One lysine on this target deserves the first look: it sits on a helix, within reach of acidic side chains from both the heavy and the light chain of the starting antibody Fv. The target is an amidohydrolase family protein from an Actinomycetes bacterium. Everything below, structures and gains or losses alike, is a computational estimate, and nothing has been measured.

Target sequence: MLQPQVLETLKEIAHLGLTLDYVAINDAHIHAIAQVAGKIPSLKIVVDHAAKPDIAGHVLHPWKESMAALASNPQIFTKFSGFNTLSSPQWTVDDWRPYFEHIIDVFTPNRVMTGSDWPFSALANGYSTVWRAQQELIATLSIADQEKIARTTAINFYSLEI
Starting binder, heavy and light variable domains: VH: EVQLQQSGAELVKPGASVKLSCTASGFTFSKSYIHWVKQRPEKGLEWIGRINPARGTTKYDPKFQDKATITADTSSNTAYLQLSSLTSEDTAVYYCAGEYTSGLIYWGQGTTLTVSS VL: DIQMTQSPASLSASVGETVTITCRASGNIFNSLAWYQQKQGKSPQLLVYNAENLADGVPSRFSGSGSGTQYSLKINSLQPEDFGSYYCQHDFTNIWTFGGGTKLEIK

Backbone model:
């Protein structure tokens, strides 16, 4: 639901050059943030955890279509993170692959990031099973695209100086 | 030494098809994307499309969607550009370019295609 | 599709001068912009990627800048080997687009 007071606050955030981290937990949240993007094109938005698809249930629809529609808004980015929490306890990297490939396809590596706290997130996750599965998927991309997802996309989105 | 070696010049008739090749060495082919770029005489650069050889996926500029087919063979580190239903508008130099560590950092020498009756 | 408008189309300058070539995107490309040089009869060469990063081996007299929709390539202290054509290019979307090019002629 898009209340006028919320929209005015978001317009002020955009005017100040700030960014919005957004957590979507269902399809209605994805549609709501897409409407915000249409009303406030200057607002930079990143959607956490690729909007939490149901990986445990192997459910692609309607998430796949909703994310493609969302990605038509060039100011919307997404984070490739937290897929283990969306998965069954006995997940494998192949459970994640269709979701990873879809966000890469519709957002491009220029709008996908592993986290907003690089390089800290890479160091903190080390050699964990989750980190290795993420790296296996990322490794299917060019070296340049791997660098985008690991670092450059976040720098460009948040306007970081490093 | 990094190299993108392209196939030689082609002279073909209108209506024919042609397949140009681009063989990579000196970098990891499966960690790169191979792009194709057209340059007509006295014109600028036009992006045709690219392939990710590791995944077999392609992207094309819509202008070339029905003209161009990009493929790759990872066992030979070679990418291909097939152009169909050739017309005089297809007369150009065609470059392959490698996206590896940054932008299109590696470029082939270009292949001249002449479409003439 | 994001269109790239590059200016000027041609430019004449003397050795030692500083020149600037500009590129405007039809929408925000978040610094996903590269610059290429093409000398007469040669393949293009990457100069700048991600708006501001010099490719390996590119002289420091070249610099890229910009953000959002406006980007520039600056060449300080122009040298004879700098003549040729220059192209900007965005890689922000799945459809990459080159600017129209700038032919740089040295007086």
């Amino acid at each position: 639901m898009l209340q006028p007071q919320v929209l005015e606050t978001l317009k002020e955030i955009a005017h100040l050059g700030l960014t919005l981290d957004y957590v979507a937990i269902n399809d209605a949240h994805i549609h709501a943030i897409a409407q915000v993007a249409g009303k406030i094109p200057s607002l930079k938005i990143v959607v956490d955890h690729a909007a939490k698809p149901d990986i445990a249930g192997h459910v692609l629809h309607p998430w796949k279509e909703s994310m493609a529609a969302l990605a038509s808004n060039p100011q919307i980015f997404t984070k490739f993170s937290g897929f283990n929490t969306l998965s069954s306890p006995q997940w494998t990297v192949d459970d994640w692959r269709p979701y990873f490939e879809h966000i890469i396809d519709v957002f491009t590596p220029n709008r996908v990031m592993t986290g907003s706290d690089w390089p800290f997130s890479a160091l903190a996750n080390g050699y964990s099973t989750v980190w290795r599965a993420q790296q296996e998927l990322i490794a299917t991309l060019s070296i340049a695209d791997q660098e985008k997802i690991a670092r450059t996309t976040a720098i460009n989105f948040y306007s970081l100086e490093i | 030494e990094v190299q993108l070696q392209q196939s030689g010049a082609e002279l073909v008739k209108p209506g024919a098809s042609v397949k140009l090749s681009c063989t990579a060495s000196g970098f990891t082919f499966s960690k790169s994307y191979i792009h194709w770029v057209k340059q007509r005489p006295e014109k600028g650069l036009e992006w045709i499309g690219r392939i990710n050889p590791a995944r077999g996926t392609t992207k094309y500029d819509p202008k070339f969607q029905d003209k161009a087919t990009i493929t790759a063979d990872t066992s030979s580190n070679t990418a291909y550009l097939q152009l169909s239903s050739l017309t005089s508008e297809d007369t150009a130099v065609y470059y392959c370019a490698g996206e590896y560590t940054s932008g299109l950092i590696y470029w082939g020498q270009g292949t001249t295609l002449t479409v003439s009756s | 599709d994001i269109q790239m408008t590059q200016s000027p189309a041609s430019l004449s300058a003397s050795v030692g001068e500083t020149v600037t070539i500009t590129c405007r995107a039809s929408g925000n490309i978040f610094n996903s912009l590269a610059w290429y040089q093409q000398k007469q009869g040669k393949s293009p060469q990457l100069l700048v990627y991600n708006a501001e990063n010099l490719a390996d081996g590119v002289p420091s007299r070249f610099s890229g800048s910009g953000s959002g929709t406006q980007y520039s390539l600056k060449i300080n202290s122009l040298q004879p080997e700098d003549f040729g054509s220059y192209y900007c290019q965005h890689d922000f979307t799945n459809i990459w687009t080159f600017g129209g090019g700038t032919k740089l002629e040295i007086k």

Residues are counted sequentially along each chain, so these are not Kabat numbers.

The lysine is target Lys148. In the starting model it forms salt bridges with heavy Glu99 and light Asp91. Around it, the heavy chain covers a helix and loop running from target Ala139 to Lys148. The light chain covers a patch made of Lys44, Pro74, Gln75, Phe77, the loop from Thr108 to Arg111, and Asn156. The starting design is the first incumbent, and each mutant is compared with the incumbent of the moment.

## Mutant 1: heavy Thr101Trp

Heavy Thr101 sits in CDR-H3 and packs on target Ile143. This mutation swaps a small side chain for the largest one available.

The Thr101Trp variant is predicted to engage the target less strongly than the incumbent does, so the starting design stays.

Trp101 still packs on Ile143, and heavy Glu99 now packs on Ala144. But three hydrogen bonds disappear nearby: heavy Tyr33 to the backbone of Ser142, heavy Asn52 to the backbone of Thr140, and the backbone pairing of heavy Tyr100 with Ile143. The likely reason is size: the indole probably can't fit here without disturbing its neighbors.

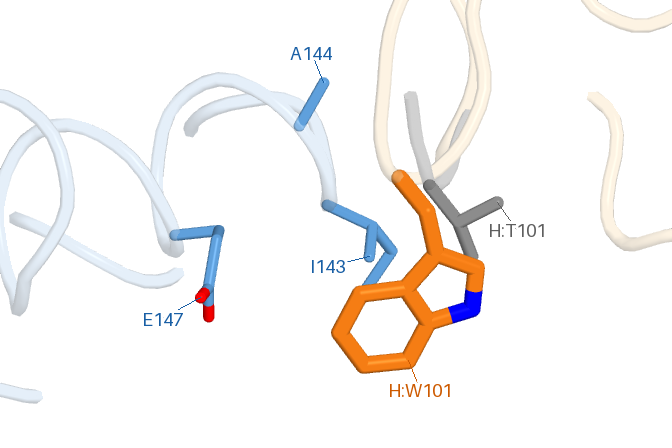
Close-up of heavy Thr101Trp, with the old side chain in gray, the new one in orange and target residues Ile143, Ala144 and Glu147 in blue. In every panel, a dashed line is a polar contact in that particular model; the text counts only contacts that most of the models share.

## Mutant 2: light Ser32Thr, Thr93Asn and Ile95Met

All three mutations are in the light chain. Ser32, in CDR-L1, hydrogen-bonds to target Asn110. Thr93, in CDR-L3, only grazes Thr108, and Ile95 has no lasting contact with the target.

Taken together, Ser32Thr, Thr93Asn and Ile95Met are a predicted gain for binding. This triple mutant becomes the incumbent.

Thr32 gives up the hydrogen bond and packs on Asn110 instead, while Asn93 and Met95 make no steady contact. Elsewhere, light Phe30 picks up Phe157, light Phe92 picks up Phe77, and heavy Glu99 packs on Ala144. There are losses too: the Tyr33 and Asn52 hydrogen bonds to the target backbone, and the salt bridge from heavy Lys59 to Asp105. One inference is that fuller aromatic packing by the light chain outweighs those losses, but the model can't say which of the three mutations matters.

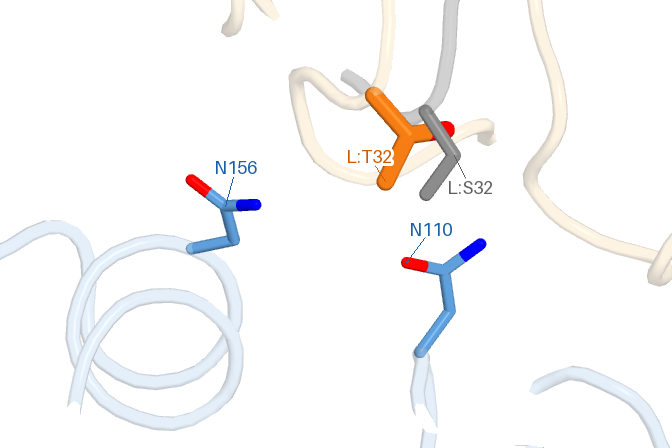
Close-up of light Ser32Thr, with target residues Asn110 and Asn156.

## Mutant 3: heavy Tyr33Glu and Thr101Ile, light Phe30Leu

Heavy Tyr33, in CDR-H1, packs on target Ser142 and Asp145 and hydrogen-bonds to Asp145. Heavy Thr101 has only slight contact with Ile143, Ala144 and Glu147. Light Phe30, in CDR-L1, packs on Lys44, Gln75, Phe77 and Phe157, and its backbone hydrogen-bonds to Asn156.

Of the two, the better predicted binder is the incumbent, by a large margin, and it stays.

Glu33 still packs on Ser142 but now places a negative charge close to Asp145. Ile101 touches the same residues as lightly as Thr101 did. Leu30 keeps Phe77 and the backbone hydrogen bond and gains packing on Asn156, but loses Lys44, Gln75 and Phe157. Light Phe92 also lets go of Phe77 and Asn110. Charge repulsion at Asp145 is a plausible contributor, though three mutations arrive together and their shares can't be separated.

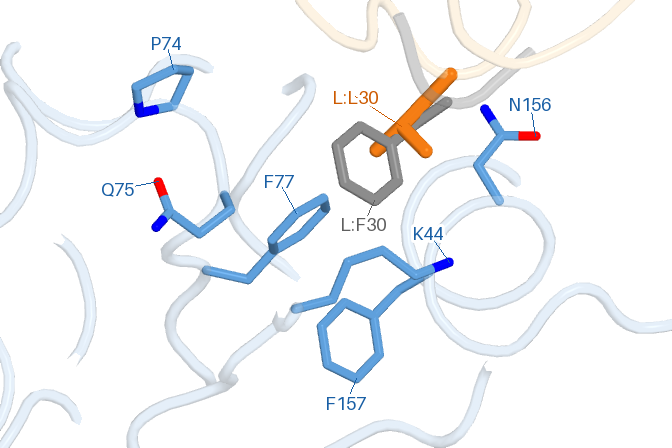
Close-up of light Phe30Leu, with target residues Lys44, Pro74, Gln75, Phe77, Asn156 and Phe157.

## Mutant 4: heavy Ser32Ile, light Asp91Gln and Phe92Leu

Heavy Ser32 makes only passing contact with target Ser142. Light Asp91, in CDR-L3, forms the salt bridge with Lys148 and a backbone hydrogen bond to Asn110. Its neighbor Phe92 packs on Pro74, Phe77, Asn110 and Arg111, with its own backbone hydrogen bond to Asn110.

The modeled complex suggests that this combination greatly loosens binding to the target. The incumbent is unchanged.

Gln91 keeps the backbone hydrogen bond, but being neutral it can't form the salt bridge. Leu92 holds on to Pro74 and Arg111 and loses the rest. Ile32 changes little, and light Asn50 gains a hydrogen bond to Asn156. Loss of charge and loss of the aromatic ring are both reasonable suspects, and this mutant doesn't tell them apart.

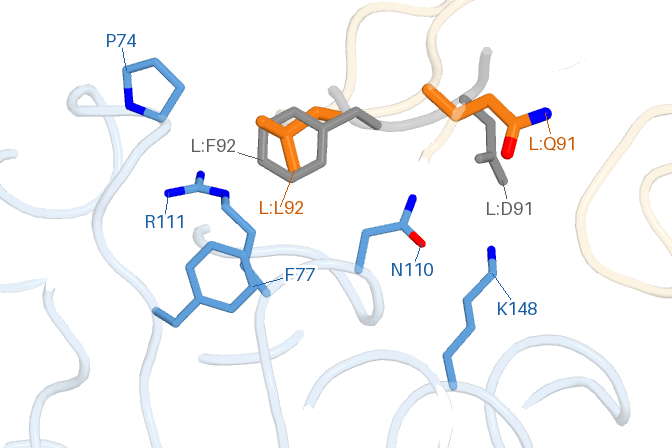
Close-up of light Phe92Leu and Asp91Gln, with target residues Pro74, Phe77, Asn110, Arg111 and Lys148.

## Mutant 5: heavy Ser102Ala, light Phe30Leu and Phe92Trp

Heavy Ser102, in CDR-H3, lightly touches target Ala144 and Glu147. Light Phe30 and Phe92 hold the aromatic patch as described above.

Introduce these three mutations and what you get is a large predicted decline in binding. The incumbent stays.

Trp92 still packs on Pro74, Asn110 and Arg111, and its backbone now hydrogen-bonds to both Thr108 and Asn110, but contact with Phe77 is gone. Leu30 packs only on Phe77, keeping its backbone hydrogen bond to Asn156. The heavy chain actually gains contacts: Tyr33 with Leu141 and the backbone of Ser142, and Asn52 with the backbone of Thr140. Those evidently don't compensate in the prediction. Thinner packing at position 30 may be part of the reason, but it isn't isolated here.

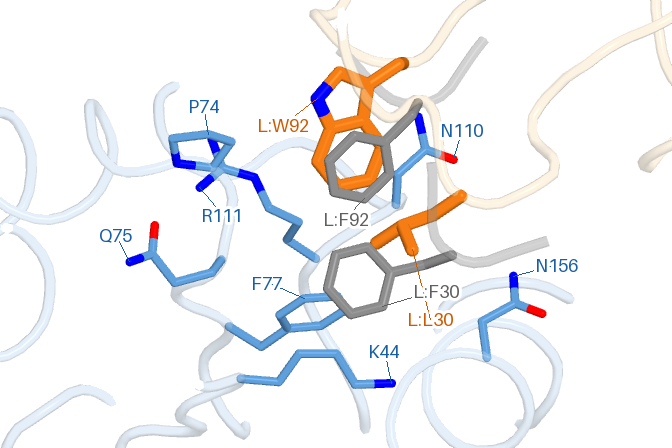
Close-up of light Phe92Trp and Phe30Leu, with target residues Lys44, Pro74, Gln75, Phe77, Asn110, Arg111 and Asn156.

## Mutant 6: heavy Pro53Leu

Heavy Pro53 sits in CDR-H2 and has no steady contact with the target.

Checked in silico, Pro53Leu looks like a binder upgrade. It joins the three light-chain mutations in the new incumbent.

Leu53 doesn't make steady contact either. The changes are next door: heavy Ala54 now packs on target Leu141 and Ser142, and heavy Arg55 forms a salt bridge with Asp105. Since this mutation is alone, the effect belongs to it, and it looks indirect. Proline is unusually rigid, so replacing it may let the loop settle closer to the target.

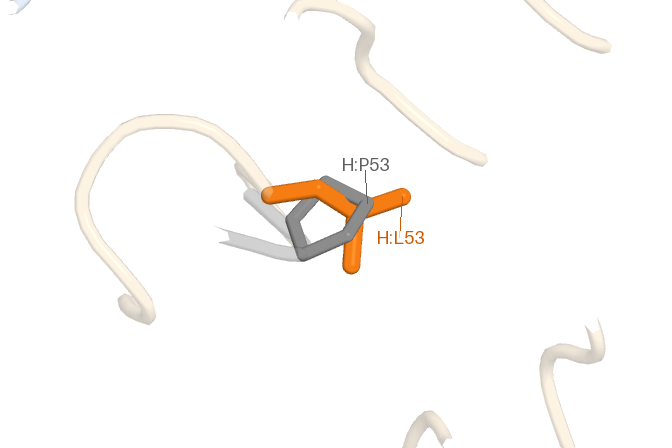
Close-up of heavy Pro53Leu, with no target residue close enough to be drawn.

## Mutant 7: light Phe30Tyr

In the new incumbent, light Phe30 packs on target Lys44, Gln75, Phe77, Asn156 and Phe157, and keeps its backbone hydrogen bond to Asn156. The mutation adds a hydroxyl to the ring.

The Phe30Tyr variant is predicted to engage the target about as strongly as the incumbent does, so the incumbent isn't replaced.

Tyr30 packs on Lys44 and Phe77 and keeps the backbone hydrogen bond, while its packing on Gln75, Asn156 and Phe157 drops out. The retained aromatic ring probably explains why so little changes overall.

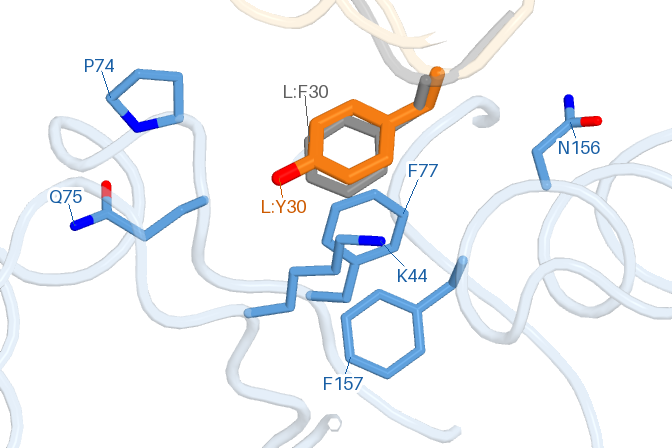
Close-up of light Phe30Tyr, with target residues Lys44, Pro74, Gln75, Phe77, Asn156 and Phe157.

## Mutant 8: light Asn28His, Phe30Leu and Phe92Tyr

Light Asn28, in CDR-L1, only brushes target Lys44. Phe30 and Phe92 make their usual broad contacts across the patch around Phe77.

This triple mutation is a predicted loss for binding, and the incumbent stays.

His28 touches nothing steadily. Leu30 keeps Lys44, Phe77 and the backbone hydrogen bond. Tyr92 gains a side-chain hydrogen bond to the backbone of Pro74 and still packs on Pro74 and Arg111, but no longer on Phe77 or Asn110. Light Asp91 also loses its side-chain hydrogen bond to Asn110. The new polar contact may simply not repay the lost packing, though the mutations can't be judged separately.

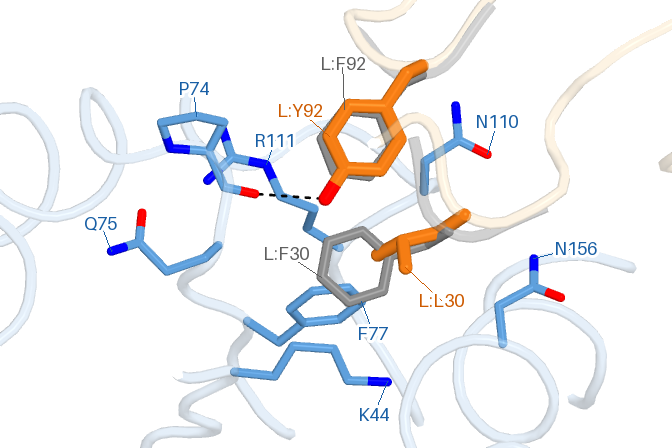
Close-up of light Phe92Tyr and Phe30Leu, with target residues Lys44, Pro74, Gln75, Phe77, Asn110, Arg111 and Asn156.

## Mutant 9: heavy Ala54Tyr, light Phe92Leu and Asn93Ala

Heavy Ala54 packs on target Leu141 and Ser142. Light Phe92 covers Pro74, Phe77, Asn110 and Arg111, and light Asn93 barely reaches Thr108.

Of the two, the better predicted binder is the incumbent, and it is kept.

Tyr54 adds Thr140 to the contacts alanine already had. On the light side, Leu92 packs only on Arg111, and its backbone hydrogen bond moves from Asn110 to Thr108. Ala93 is as peripheral as Asn93 was, and light Ile2 now packs on Pro74. The smaller, non-aromatic side chain at 92 is a likely contributor, but again not an isolated one.

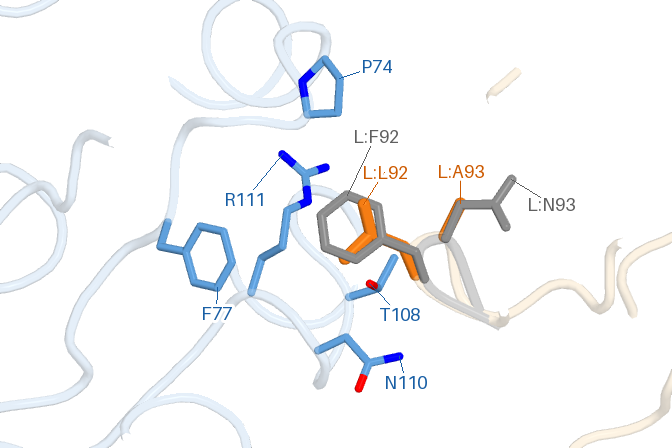
Close-up of light Phe92Leu and Asn93Ala, with target residues Pro74, Phe77, Thr108, Asn110 and Arg111.

## Mutant 10: heavy Asn52Thr, light Phe30Leu and Asn94Leu

Heavy Asn52, in CDR-H2, has slight contact with target Ser142 and Asp145. Light Phe30 packs across its patch, and light Asn94 packs on Thr108.

The modeled complex suggests that these mutations together loosen binding to the target by a large amount. The incumbent holds.

Thr52 touches only Ser142, and lightly. Leu94 packs on Thr108 and Pro109, slightly more than before. Leu30 keeps Phe77 and the backbone hydrogen bond and reaches Arg111, but loses Lys44, Gln75, Asn156 and Phe157. Phe92 separates from Phe77 and Asn110, and Asp91 loses its side-chain hydrogen bond to Asn110. Weaker packing around Phe77 fits the result, without showing which mutation causes it.

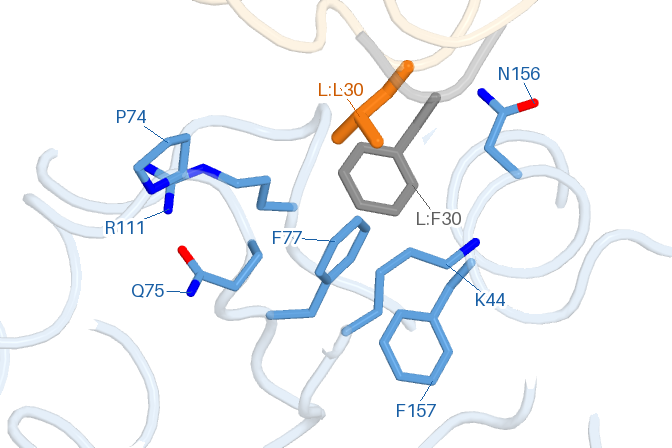
Close-up of light Phe30Leu, with target residues Lys44, Pro74, Gln75, Phe77, Arg111, Asn156 and Phe157.

## Mutant 11: heavy Ala54Ser and Ser102Asn, light Asn31Phe

Heavy Ala54 packs on target Leu141 and Ser142. Heavy Ser102 lightly touches Ala144, Glu147 and Lys148, and light Asn31 lightly touches Asn156.

Introduce all three and what you get is no real predicted shift in binding. The incumbent stays.

Ser54 keeps the packing and adds a side-chain hydrogen bond to the backbone of Ser142. Asn102 makes a backbone hydrogen bond to Glu147, and Phe31 packs on Asn156 and Ser159. Against that, Asp91 loses its side-chain hydrogen bond to Asn110. The contacts alone don't explain why these additions bring no predicted benefit.

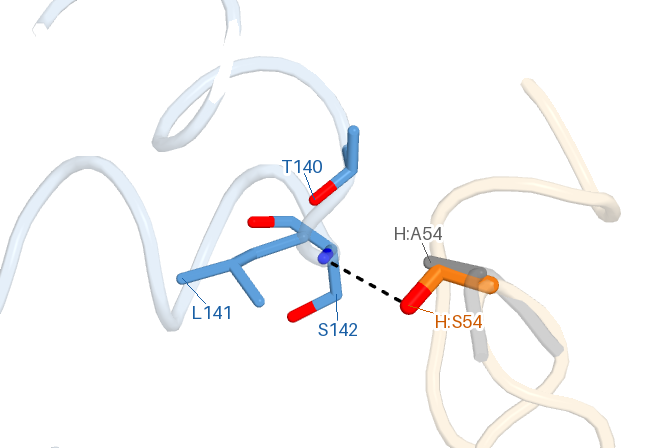
Close-up of heavy Ala54Ser, with target residues Thr140, Leu141 and Ser142.

## Mutant 12: heavy Thr101Ser

Heavy Thr101 lightly touches target Ile143, Ala144 and Glu147. Here it loses just a methyl group.

Checked in silico, Thr101Ser looks like a wash, and the incumbent remains.

Ser101 still grazes Ala144 and Glu147 but not Ile143. Both side chains are small and have little hold on the target, which probably explains the flat result.

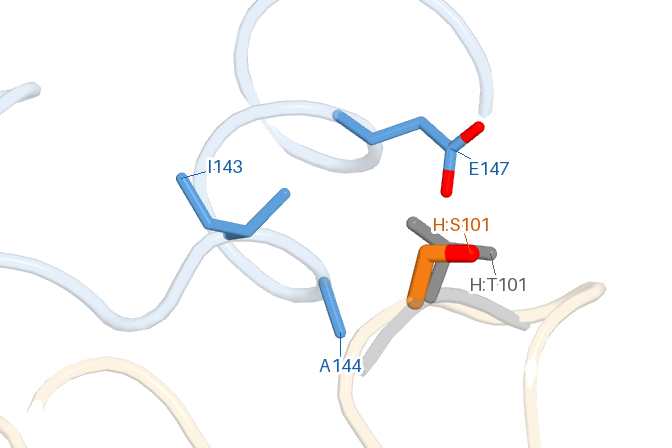
Close-up of heavy Thr101Ser, with target residues Ile143, Ala144 and Glu147.

## Mutant 13: heavy Lys31Trp

Heavy Lys31, in CDR-H1, packs on target Ile143, pairs with it backbone to backbone, and hydrogen-bonds through its side chain to the backbone of Ala139.

The Lys31Trp variant is predicted to engage the target less strongly than the incumbent does, so the incumbent stays.

Trp31 keeps only the backbone pairing. Heavy Thr101 gains packing on Ile143 and Glu147, and light Asn50 gains a hydrogen bond to Asn156. However, Ala54 loses Leu141 and Ser142, and Arg55 loses its salt bridge with Asp105. A bulky, rigid ring is probably a poor substitute for lysine's slim, flexible chain here.

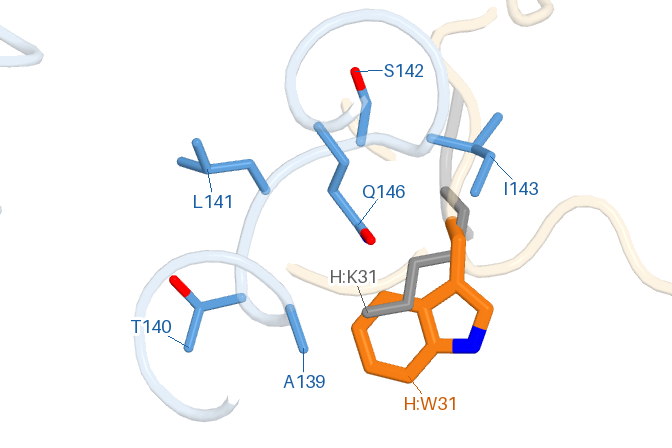
Close-up of heavy Lys31Trp, with target residues Ala139, Thr140, Leu141, Ser142, Ile143 and Gln146.

## Mutant 14: heavy Lys31Arg

The same lysine is changed again, this time with its positive charge preserved. The contacts at stake are the same: Ile143 and the backbone of Ala139.

Lys31Arg is predicted to be binding-neutral, and the incumbent is not replaced.

Arg31 keeps both the packing on Ile143 and the backbone pairing, and loses the hydrogen bond to Ala139. Arginine is also long, flexible and positive, which likely accounts for the similar prediction.

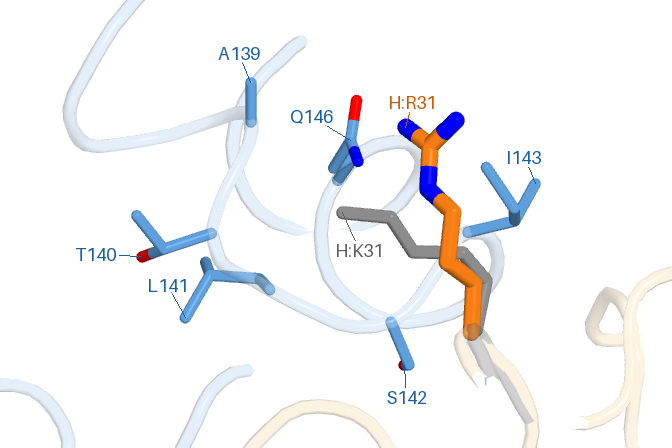
Close-up of heavy Lys31Arg, with target residues Ala139, Thr140, Leu141, Ser142, Ile143 and Gln146.

## Mutant 15: light Phe92Pro

Light Phe92 is changed by itself here. It packs on target Pro74, Phe77, Asn110 and Arg111, and its backbone hydrogen-bonds to Asn110.

Of the two, the better predicted binder is the incumbent, by a wide margin.

Pro92 barely meets Asn110 and loses everything else. Light Thr32 comes off Asn110, Asp91 loses its side-chain hydrogen bond to the same residue, and Asn94 stops packing on Thr108, although Asn93 now packs there. Proline has no aromatic ring and no backbone NH, so it probably can't replace what phenylalanine provides.

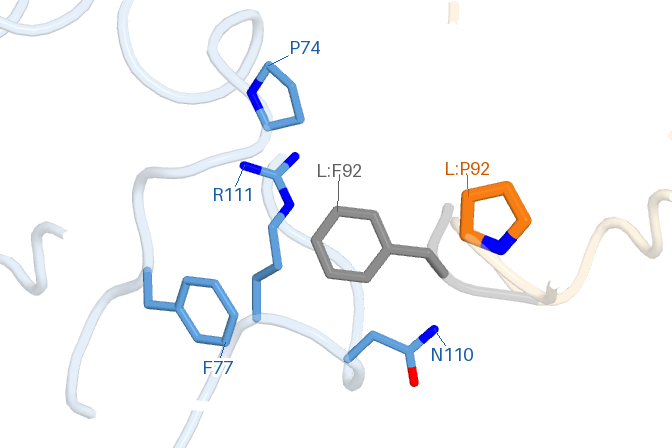
Close-up of light Phe92Pro, with target residues Pro74, Phe77, Asn110 and Arg111.

## The final design

The overall best is the incumbent from Mutant 6: the starting design plus light Ser32Thr, Thr93Asn and Ile95Met, and heavy Pro53Leu. It is predicted to bind far better than the start.

Final binder, heavy and light variable domains: VH: EVQLQQSGAELVKPGASVKLSCTASGFTFSKSYIHWVKQRPEKGLEWIGRINLARGTTKYDPKFQDKATITADTSSNTAYLQLSSLTSEDTAVYYCAGEYTSGLIYWGQGTTLTVSS VL: DIQMTQSPASLSASVGETVTITCRASGNIFNTLAWYQQKQGKSPQLLVYNAENLADGVPSRFSGSGSGTQYSLKINSLQPEDFGSYYCQHDFNNMWTFGGGTKLEIK

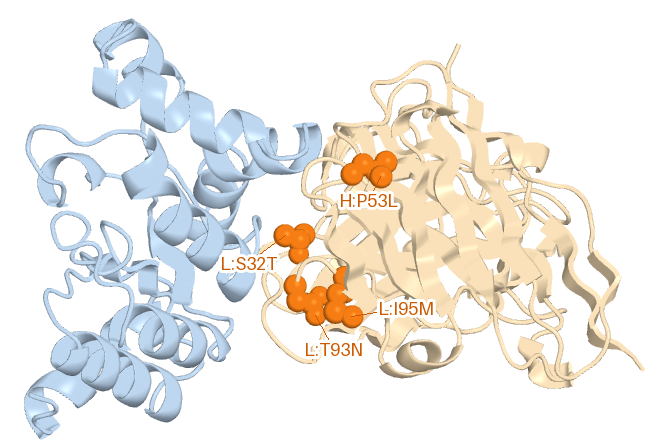
The whole final complex, with the target in pale blue, the binder in pale orange and the side chains that differ from the start as orange spheres.

## What this target wants from a binder

The predictions favor an aromatic anchor at light position 92, set against Pro74, Phe77, Asn110 and Arg111. Proline alone there is costly. Leucine, tryptophan and tyrosine appear only in losing combinations, each without the Phe77 contact, so the case against them is suggestive. Light position 30 also favors an aromatic ring: tyrosine matches phenylalanine, while leucine features only in combinations that lose.

On the heavy chain, position 31 suits a long, flexible, positive side chain beside Ile143. Lysine and arginine are predicted to be equivalent, and tryptophan is worse. Position 101 wants something small: serine equals threonine, and tryptophan costs binding in the model. Leucine at 53 helps without touching the target, a reminder that loop residues can act through their neighbors.

An acidic residue at light 91 makes sense opposite Lys148, and tyrosine at heavy 33 suits Ser142 and Asp145. Both were changed only alongside other mutations, so those two lessons stay tentative. What to avoid, as far as the predictions go, is bulk at heavy 31 or 101, loss of the aromatic ring at light 92, and, more cautiously, extra negative charge near Asp145.